A binder for this site had to cope with a chemically mixed, largely helical surface, where charged and polar groups lie close to nonpolar ones. Covering the nonpolar parts can be favorable, but burying a polar group without a partner is costly. The target was the restriction-modification system control element Bcll from Pseudomonadota, possibly a single domain of it, and the binder was a 124-residue nanobody. All structures and effects on binding were computed, and none has been tested by experiment.

Target sequence: MKEAQSTESIPEIRLRFAQNLRTLRRLKNISQEELAFSAGISRVYLSDVERGNRAVTIDVMGKLAVGLDVDLVVLLDKNPLQHLA

Starting nanobody: QVQLQESGGGLVQAGGSLRLSCAASGRFVRRMNMGWFRQAPGKEREFVATVRAIRGTTVYADFVKGRFTLSRDNAKNMVYLQMNSLKPEDTAVYYCGAIGPFKDPDSAEDYDYWGQGTQVTVSS

Predicted structure:
Amino acid sequence: MKEAQSTESIPEIRLRFAQNLRTLRRLKNISQEELAFSAGISRVYLSDVERGNRAVTIDVMGKLAVGLDVDLVVLLDKNPLQHLA
Amino acid sequence: QVQLQESGGGLVQAGGSLRLSCAASGRFVRRMNMGWFRQAPGKEREFVATVRAIRGTTVYADFVKGRFTLSRDNAKNMVYLQMNSLKPEDTAVYYCGAIGPFKDPDSAEDYDYWGQGTQVTVSS
Repeated sequence: MKEAQSTESIPEIRLRFAQNLRTLRRLKNISQEELAFSAGISRVYLSDVERGNRAVTIDVMGKLAVGLDVDLVVLLDKNPLQHLA
Repeated sequence: QVQLQESGGGLVQAGGSLRLSCAASGRFVRRMNMGWFRQAPGKEREFVATVRAIRGTTVYADFVKGRFTLSRDNAKNMVYLQMNSLKPEDTAVYYCGAIGPFKDPDSAEDYDYWGQGTQVTVSS
């Protein structure tokens, strides 16, 4: 919402990160509350990130990757599930 | 809120061994980093070892030199410090601490939770 001052659509990379984040979190059976705790953010903030409604910093992305126990590159990959074998 | 309780301290001869335990309880405690620090009289609290909640990675202070082994049992919410080849200079109160995953686990000032401490005394 705050980013809505711009008329631009949500950037593709933000949507990719959001989708990968939600997919990996659910696959590892981690709740939003748990991941938010591990990343030092609120559950509401995490919900916004997973919907593509928040432009996150690289530091926040890193904390989320740590919380999921994956390298950050996995969350930015077109095929994140390849990294789970 | 997190509660921490140390046990296993005592008096031991130089060259001996002790196993310290830290019982942890609280919401999301299994997702916190946990560490051991020590404090000798008149000195600041000194980093000994830490274990990451998520990855289980351990880090040791240089003075440990392989003598101590840190382990974690998430099923029991326990952290253990096996201390071997003890020296008189290891004499101190040992504290268990807990901290979130994004703060510096080697810095006592950043820790959010502490136990009461357990005394370790190594006689020569």

Numbering runs sequentially along each chain rather than by an antibody scheme. All edits were in the nanobody, and each variant was built on the running best and compared with it. The starting design had no reliable placement on the target, so its residues had no assignable contacts.

The first variant, p.Arg31Ile/p.Phe102Val, put branched aliphatic side chains in place of a CDR1 cation and a CDR3 aromatic ring. The modelled interface deteriorated. The placement stayed uncertain, leaving no contacts to explain the loss.

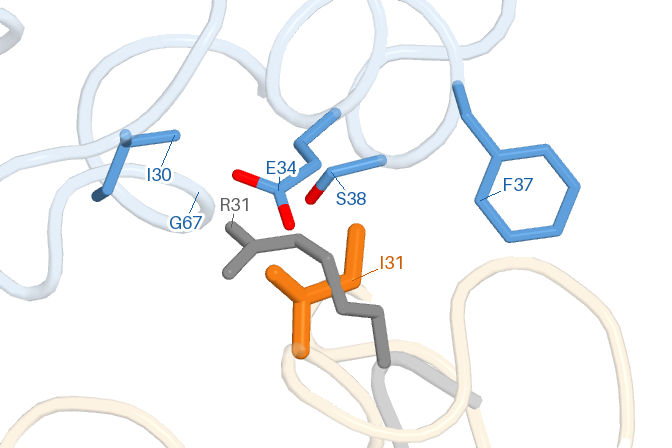
The p.Arg31Ile edit with target Ile30, Glu34, Phe37, Ser38 and Gly67; close-ups show old side chains in gray, new ones in orange and target residues in blue. In every panel, a dashed line is a polar contact in that particular model; the text goes by what most predictions agree on, which may be fewer bonds.

In p.Arg31His/p.Pro101Tyr, both loops received polar rings. The modelled interface worsened, and no dependable binding mode emerged.

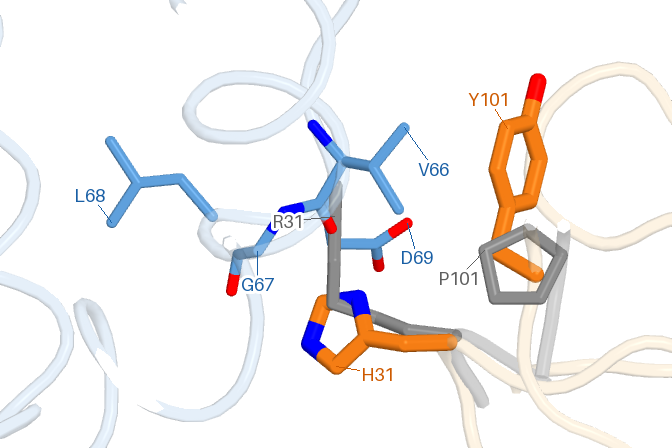
The p.Arg31His/p.Pro101Tyr edits with target Val66, Gly67, Leu68 and Asp69, the old binder overlaid on the new pose.

The pair p.Phe28His/p.Phe102Ile exchanged one phenylalanine in CDR1 and another in CDR3. The modelled interface deteriorated. Both edits reduced nonpolar ring surface, but without a credible pose this could not be tied to the result.

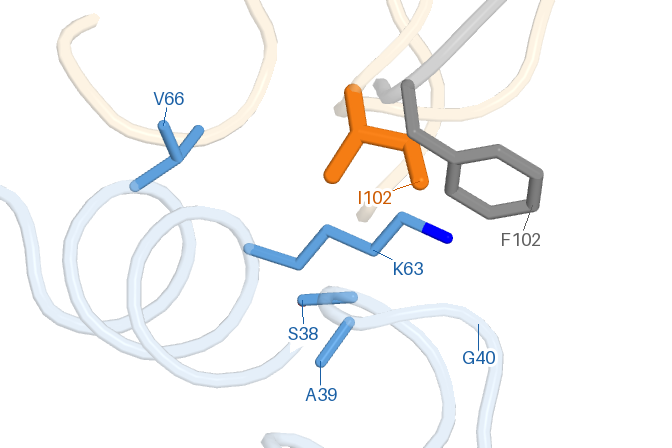
The p.Phe102Ile edit with target Ser38, Ala39, Gly40, Lys63 and Val66.

With p.Pro101Phe/p.Phe102Pro, two CDR3 neighbors traded places. The result was a poorer modelled interface, still without a settled position. Since composition was unchanged, the order of the residues apparently mattered.

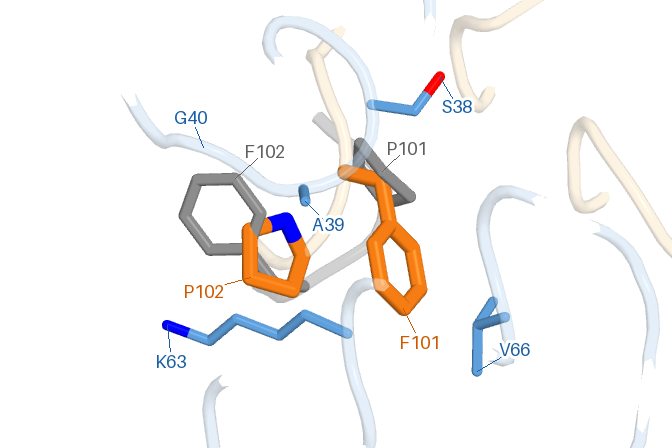
The p.Pro101Phe/p.Phe102Pro edits with target Ser38, Ala39, Gly40, Lys63 and Val66.

Variant p.Arg30Phe/p.Pro101Lys removed a positive charge from CDR1 and added one to CDR3. The modelled interface declined, and the nanobody's location remained unresolved.

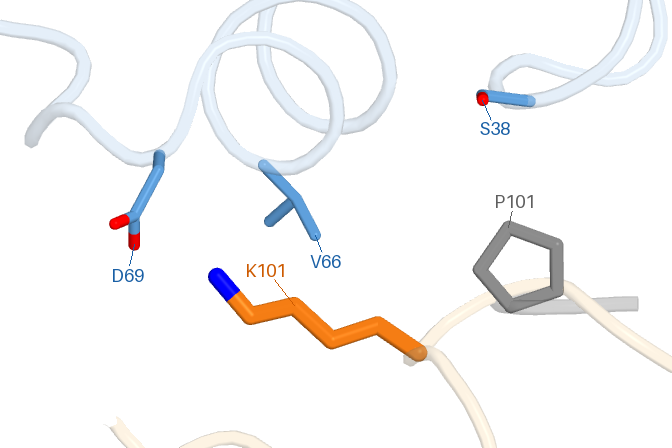
The p.Pro101Lys edit with target Ser38, Val66 and Asp69.

The edits p.Arg30Lys/p.Arg31Pro replaced adjacent CDR1 arginines. Deterioration of the modelled interface followed. Proline restricts the backbone and cannot donate hydrogen bonds, but the pose was too doubtful to establish a cause.

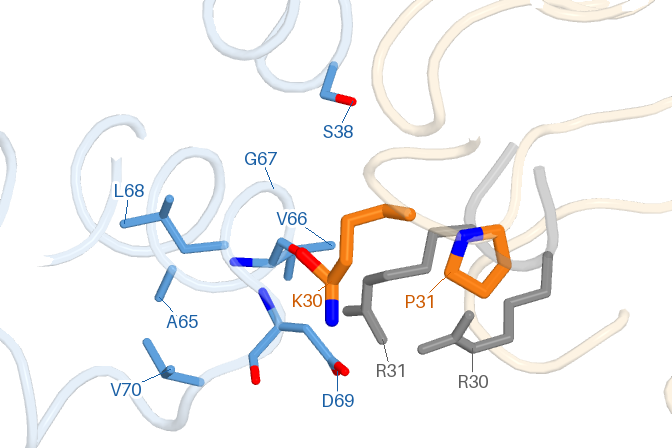
The p.Arg30Lys/p.Arg31Pro edits with target Ser38 and Ala65 through Val70, the old binder overlaid on the new pose.

In p.Phe28Met/p.Phe102Asp, two aromatic rings gave way to a flexible thioether and a carboxylate. The modelled interface worsened, again with no trustworthy contacts to interpret.

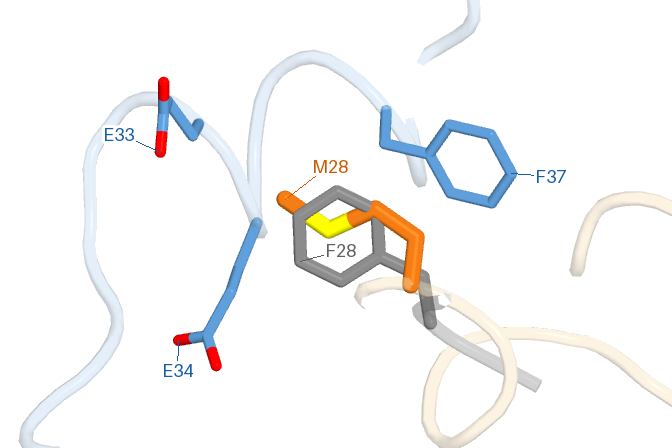
The p.Phe28Met edit with target Glu33, Glu34 and Phe37.

Variant p.Arg31Ser/p.Phe102Met combined a small hydroxyl side chain in CDR1 with a flexible nonpolar one in CDR3. The modelled interface deteriorated, and the placement was still ambiguous.

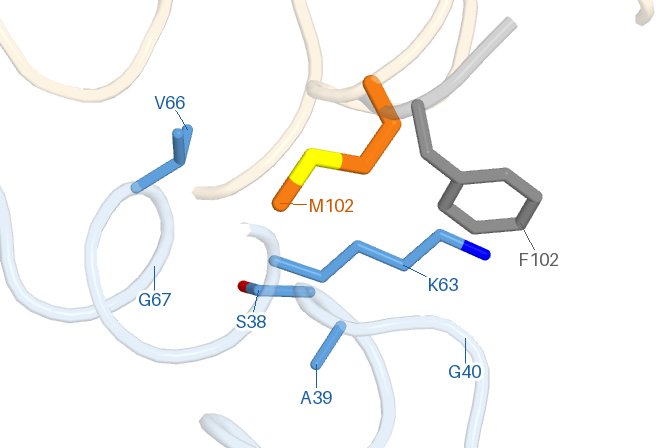
The p.Phe102Met edit with target Ser38, Ala39, Gly40, Lys63, Val66 and Gly67.

The pair p.Arg30Gly/p.Phe102His removed a CDR1 side chain and made the CDR3 ring polar. The modelled interface was essentially unchanged, and the variant was not kept. Histidine may have partly substituted for phenylalanine, or the edits may have offset each other; the uncertain pose could not distinguish these possibilities.

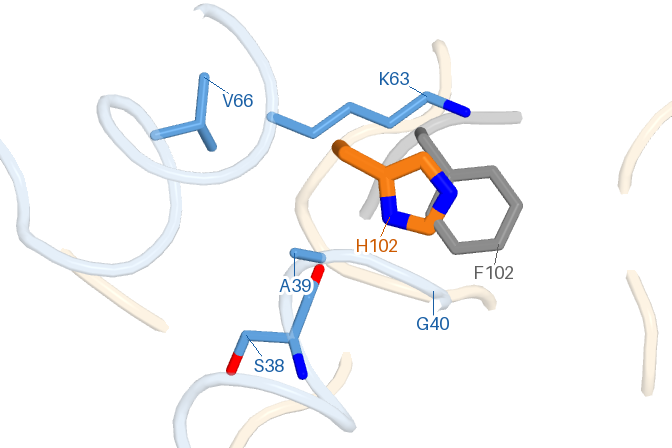
The p.Phe102His edit with target Ser38, Ala39, Gly40, Lys63 and Val66.

With p.Ile54Lys/p.Phe102Leu, CDR2 gained a charge and the CDR3 ring became aliphatic. The modelled interface deteriorated without yielding a reliable pose, so the starting design remained the running best.

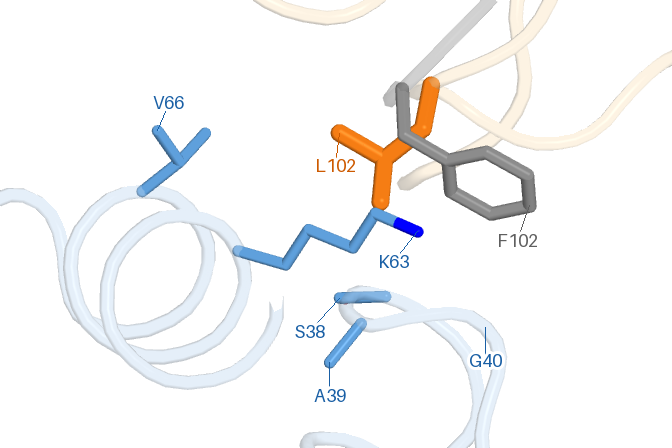
The p.Phe102Leu edit with target Ser38, Ala39, Gly40, Lys63 and Val66.

Variant p.Pro101Leu/p.Ala108Pro removed one proline from CDR3 and introduced another further along the loop. The modelled interface improved, and both edits were carried forward. The nanobody now had a credible pose, with Leu101 resting against target Ser38 and Pro108 making no persistent target contact. Leucine may have fitted where tyrosine, phenylalanine and lysine had not, or the relocated proline may have shaped the loop; neither edit was tested alone.

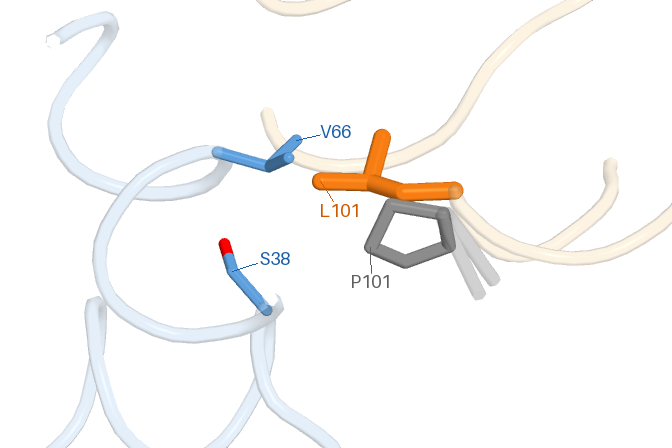
The p.Pro101Leu edit with target Ser38 and Val66.

The edits p.Asn33Asp/p.Asp110Glu altered a CDR1 and a CDR3 residue, neither of which consistently touched the target. The modelled interface held steady, and the running best was retained. The replacements also lacked lasting contacts, which probably explained why the added charge and length mattered little.

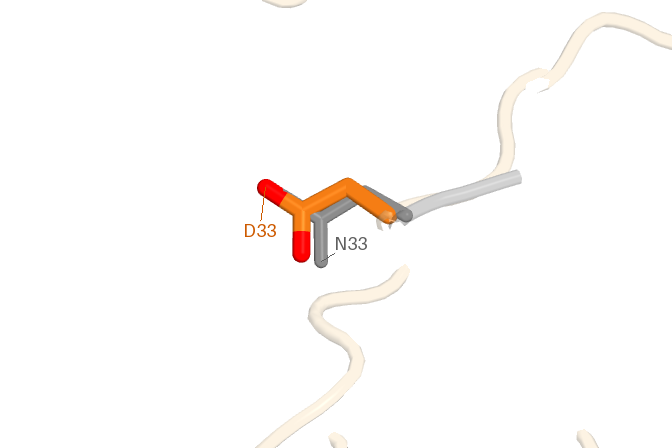
The p.Asn33Asp edit, with no target residue close enough to be drawn.

In p.Phe28Glu/p.Arg55Glu, carboxylates replaced Phe28, which lay against target Glu33, Glu34 and Phe37, and CDR2 Arg55, which formed a salt bridge with target Asp69. The modelled interface deteriorated sharply, and the defined pose was lost. Each edit removed a contact and put negative charge where it would face acidic target residues, so either could have been responsible.

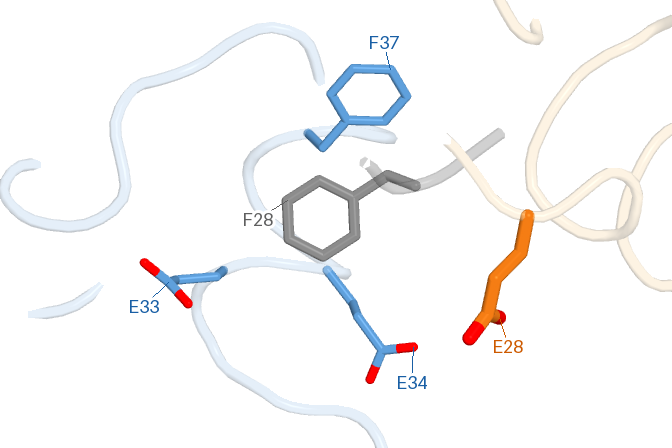
The p.Phe28Glu edit with target Glu33, Glu34 and Phe37, the variant overlaid on the earlier design's pose.

Variant p.Phe28Arg/p.Arg31Asn replaced the same ring together with Arg31, which packed against target Phe37 and hydrogen-bonded to target Ser38 and the Gly67 backbone. A large deterioration of the modelled interface resulted, with no reliable placement. A cation near the target's glutamates did not rescue the pair. Arginine probably matched the ring's packing poorly, and asparagine was likely too short to span Arg31's partners.

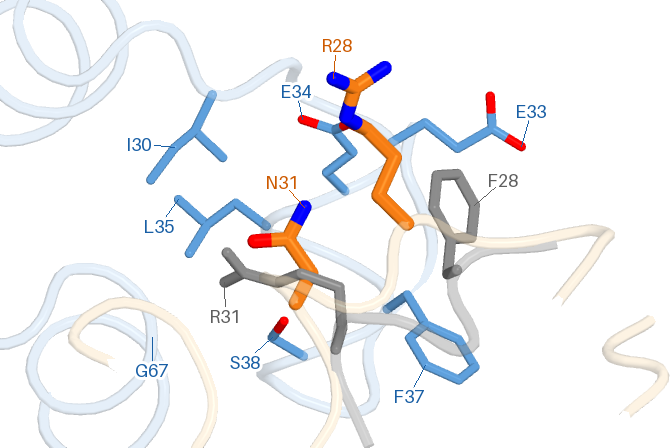
The p.Phe28Arg/p.Arg31Asn edits with target Ile30, Glu33, Glu34, Leu35, Phe37, Ser38 and Gly67.

The CDR2 pair p.Arg52Gly/p.Arg55Lys changed Arg52, which had no stable target contact, and Arg55, the salt-bridge partner of target Asp69. The modelled interface improved, making this the running best. Lys55 preserved the salt bridge, while Gly52 stayed out of steady contact. The contacts did not explain the gain, although lysine's geometry or added loop freedom from glycine might have contributed.

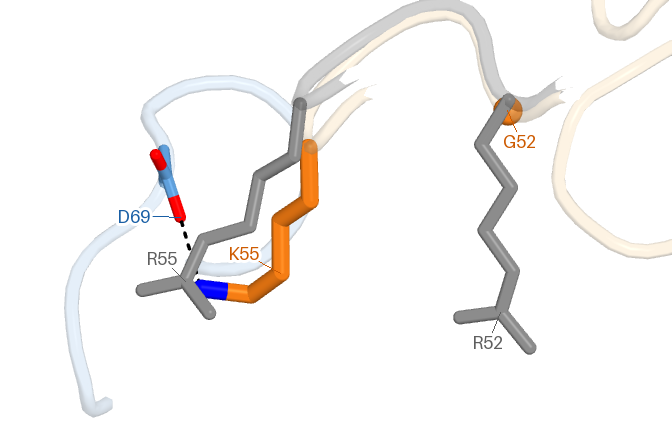
The p.Arg52Gly/p.Arg55Lys edits with target Asp69.

With p.Gly100Arg/p.Asp112Ala, two CDR3 residues that lacked persistent target contacts were replaced. The modelled interface improved, and both edits were kept. Arg100 packed against target Phe37 and hydrogen-bonded to its backbone, whereas Ala112 formed no lasting contact. Arginine's long chain and terminal donors plausibly suited this pairing of ring and carbonyl, though removal of the aspartate's charge could also have helped.

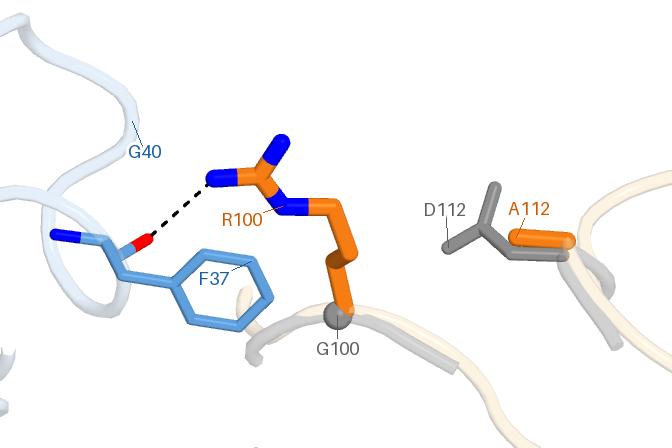
The p.Gly100Arg/p.Asp112Ala edits with target Phe37 and Gly40.

Variant p.Phe28Tyr/p.Ile54Ser added a hydroxyl to the ring contacting target Glu33, Glu34 and Phe37, and shortened Ile54, which packed against target Asp69. The modelled interface deteriorated markedly, and the pose became uncertain. The tyrosine hydroxyl may have been hard to accommodate, or serine may have given up needed packing beside the salt bridge.

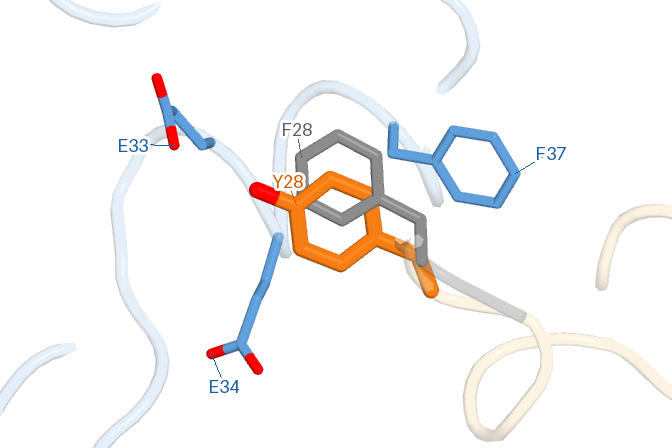
The p.Phe28Tyr edit with target Glu33, Glu34 and Phe37.

The best design overall carried p.Arg52Gly/p.Arg55Lys/p.Gly100Arg/p.Pro101Leu/p.Ala108Pro/p.Asp112Ala. Its modelled interface was greatly improved over the start, although the prediction was only moderately confident.

Final nanobody: QVQLQESGGGLVQAGGSLRLSCAASGRFVRRMNMGWFRQAPGKEREFVATVGAIKGTTVYADFVKGRFTLSRDNAKNMVYLQMNSLKPEDTAVYYCGAIRLFKDPDSPEDYAYWGQGTQVTVSS

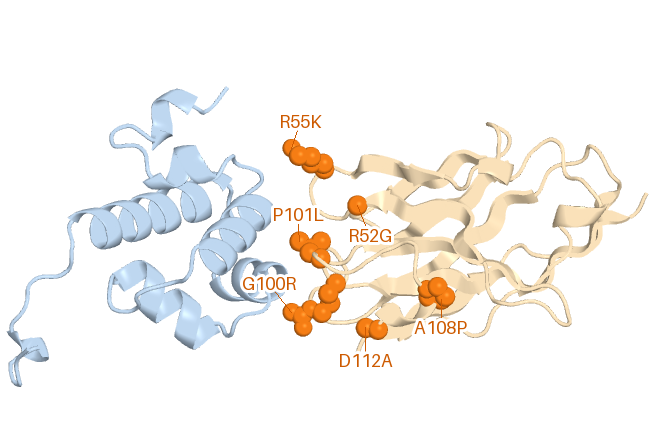
The final complex, with the target in pale blue, the binder in pale orange and side chains differing from the start as orange spheres.

The predictions favored a binder that surrounded the target's Phe37 with ring, nonpolar and long basic side chains, here Phe28, Met32, Arg31 and Arg100. The two arginines combined packing with hydrogen bonds, Arg31 to target Ser38 and the Gly67 backbone, and Arg100 to the Phe37 backbone. The target's acidic residues were met by cations: binder Arg27 paired with Glu33, and binder Lys55 with Asp69, against which binder Ile54 also packed. In CDR3, an aliphatic Leu101 covered target Ser38, and an aromatic Phe102 lay against target Lys63 and Val66.

The models argued against acidic side chains facing the target's carboxylates and against replacing binder Phe28, Arg31 or Ile54, since every variant that altered one of them fared worse. They also favored keeping a ring at binder position 102, where only histidine appeared in a variant that broke even. Because all edits came in pairs, these preferences remained inferences rather than isolated effects of single residues.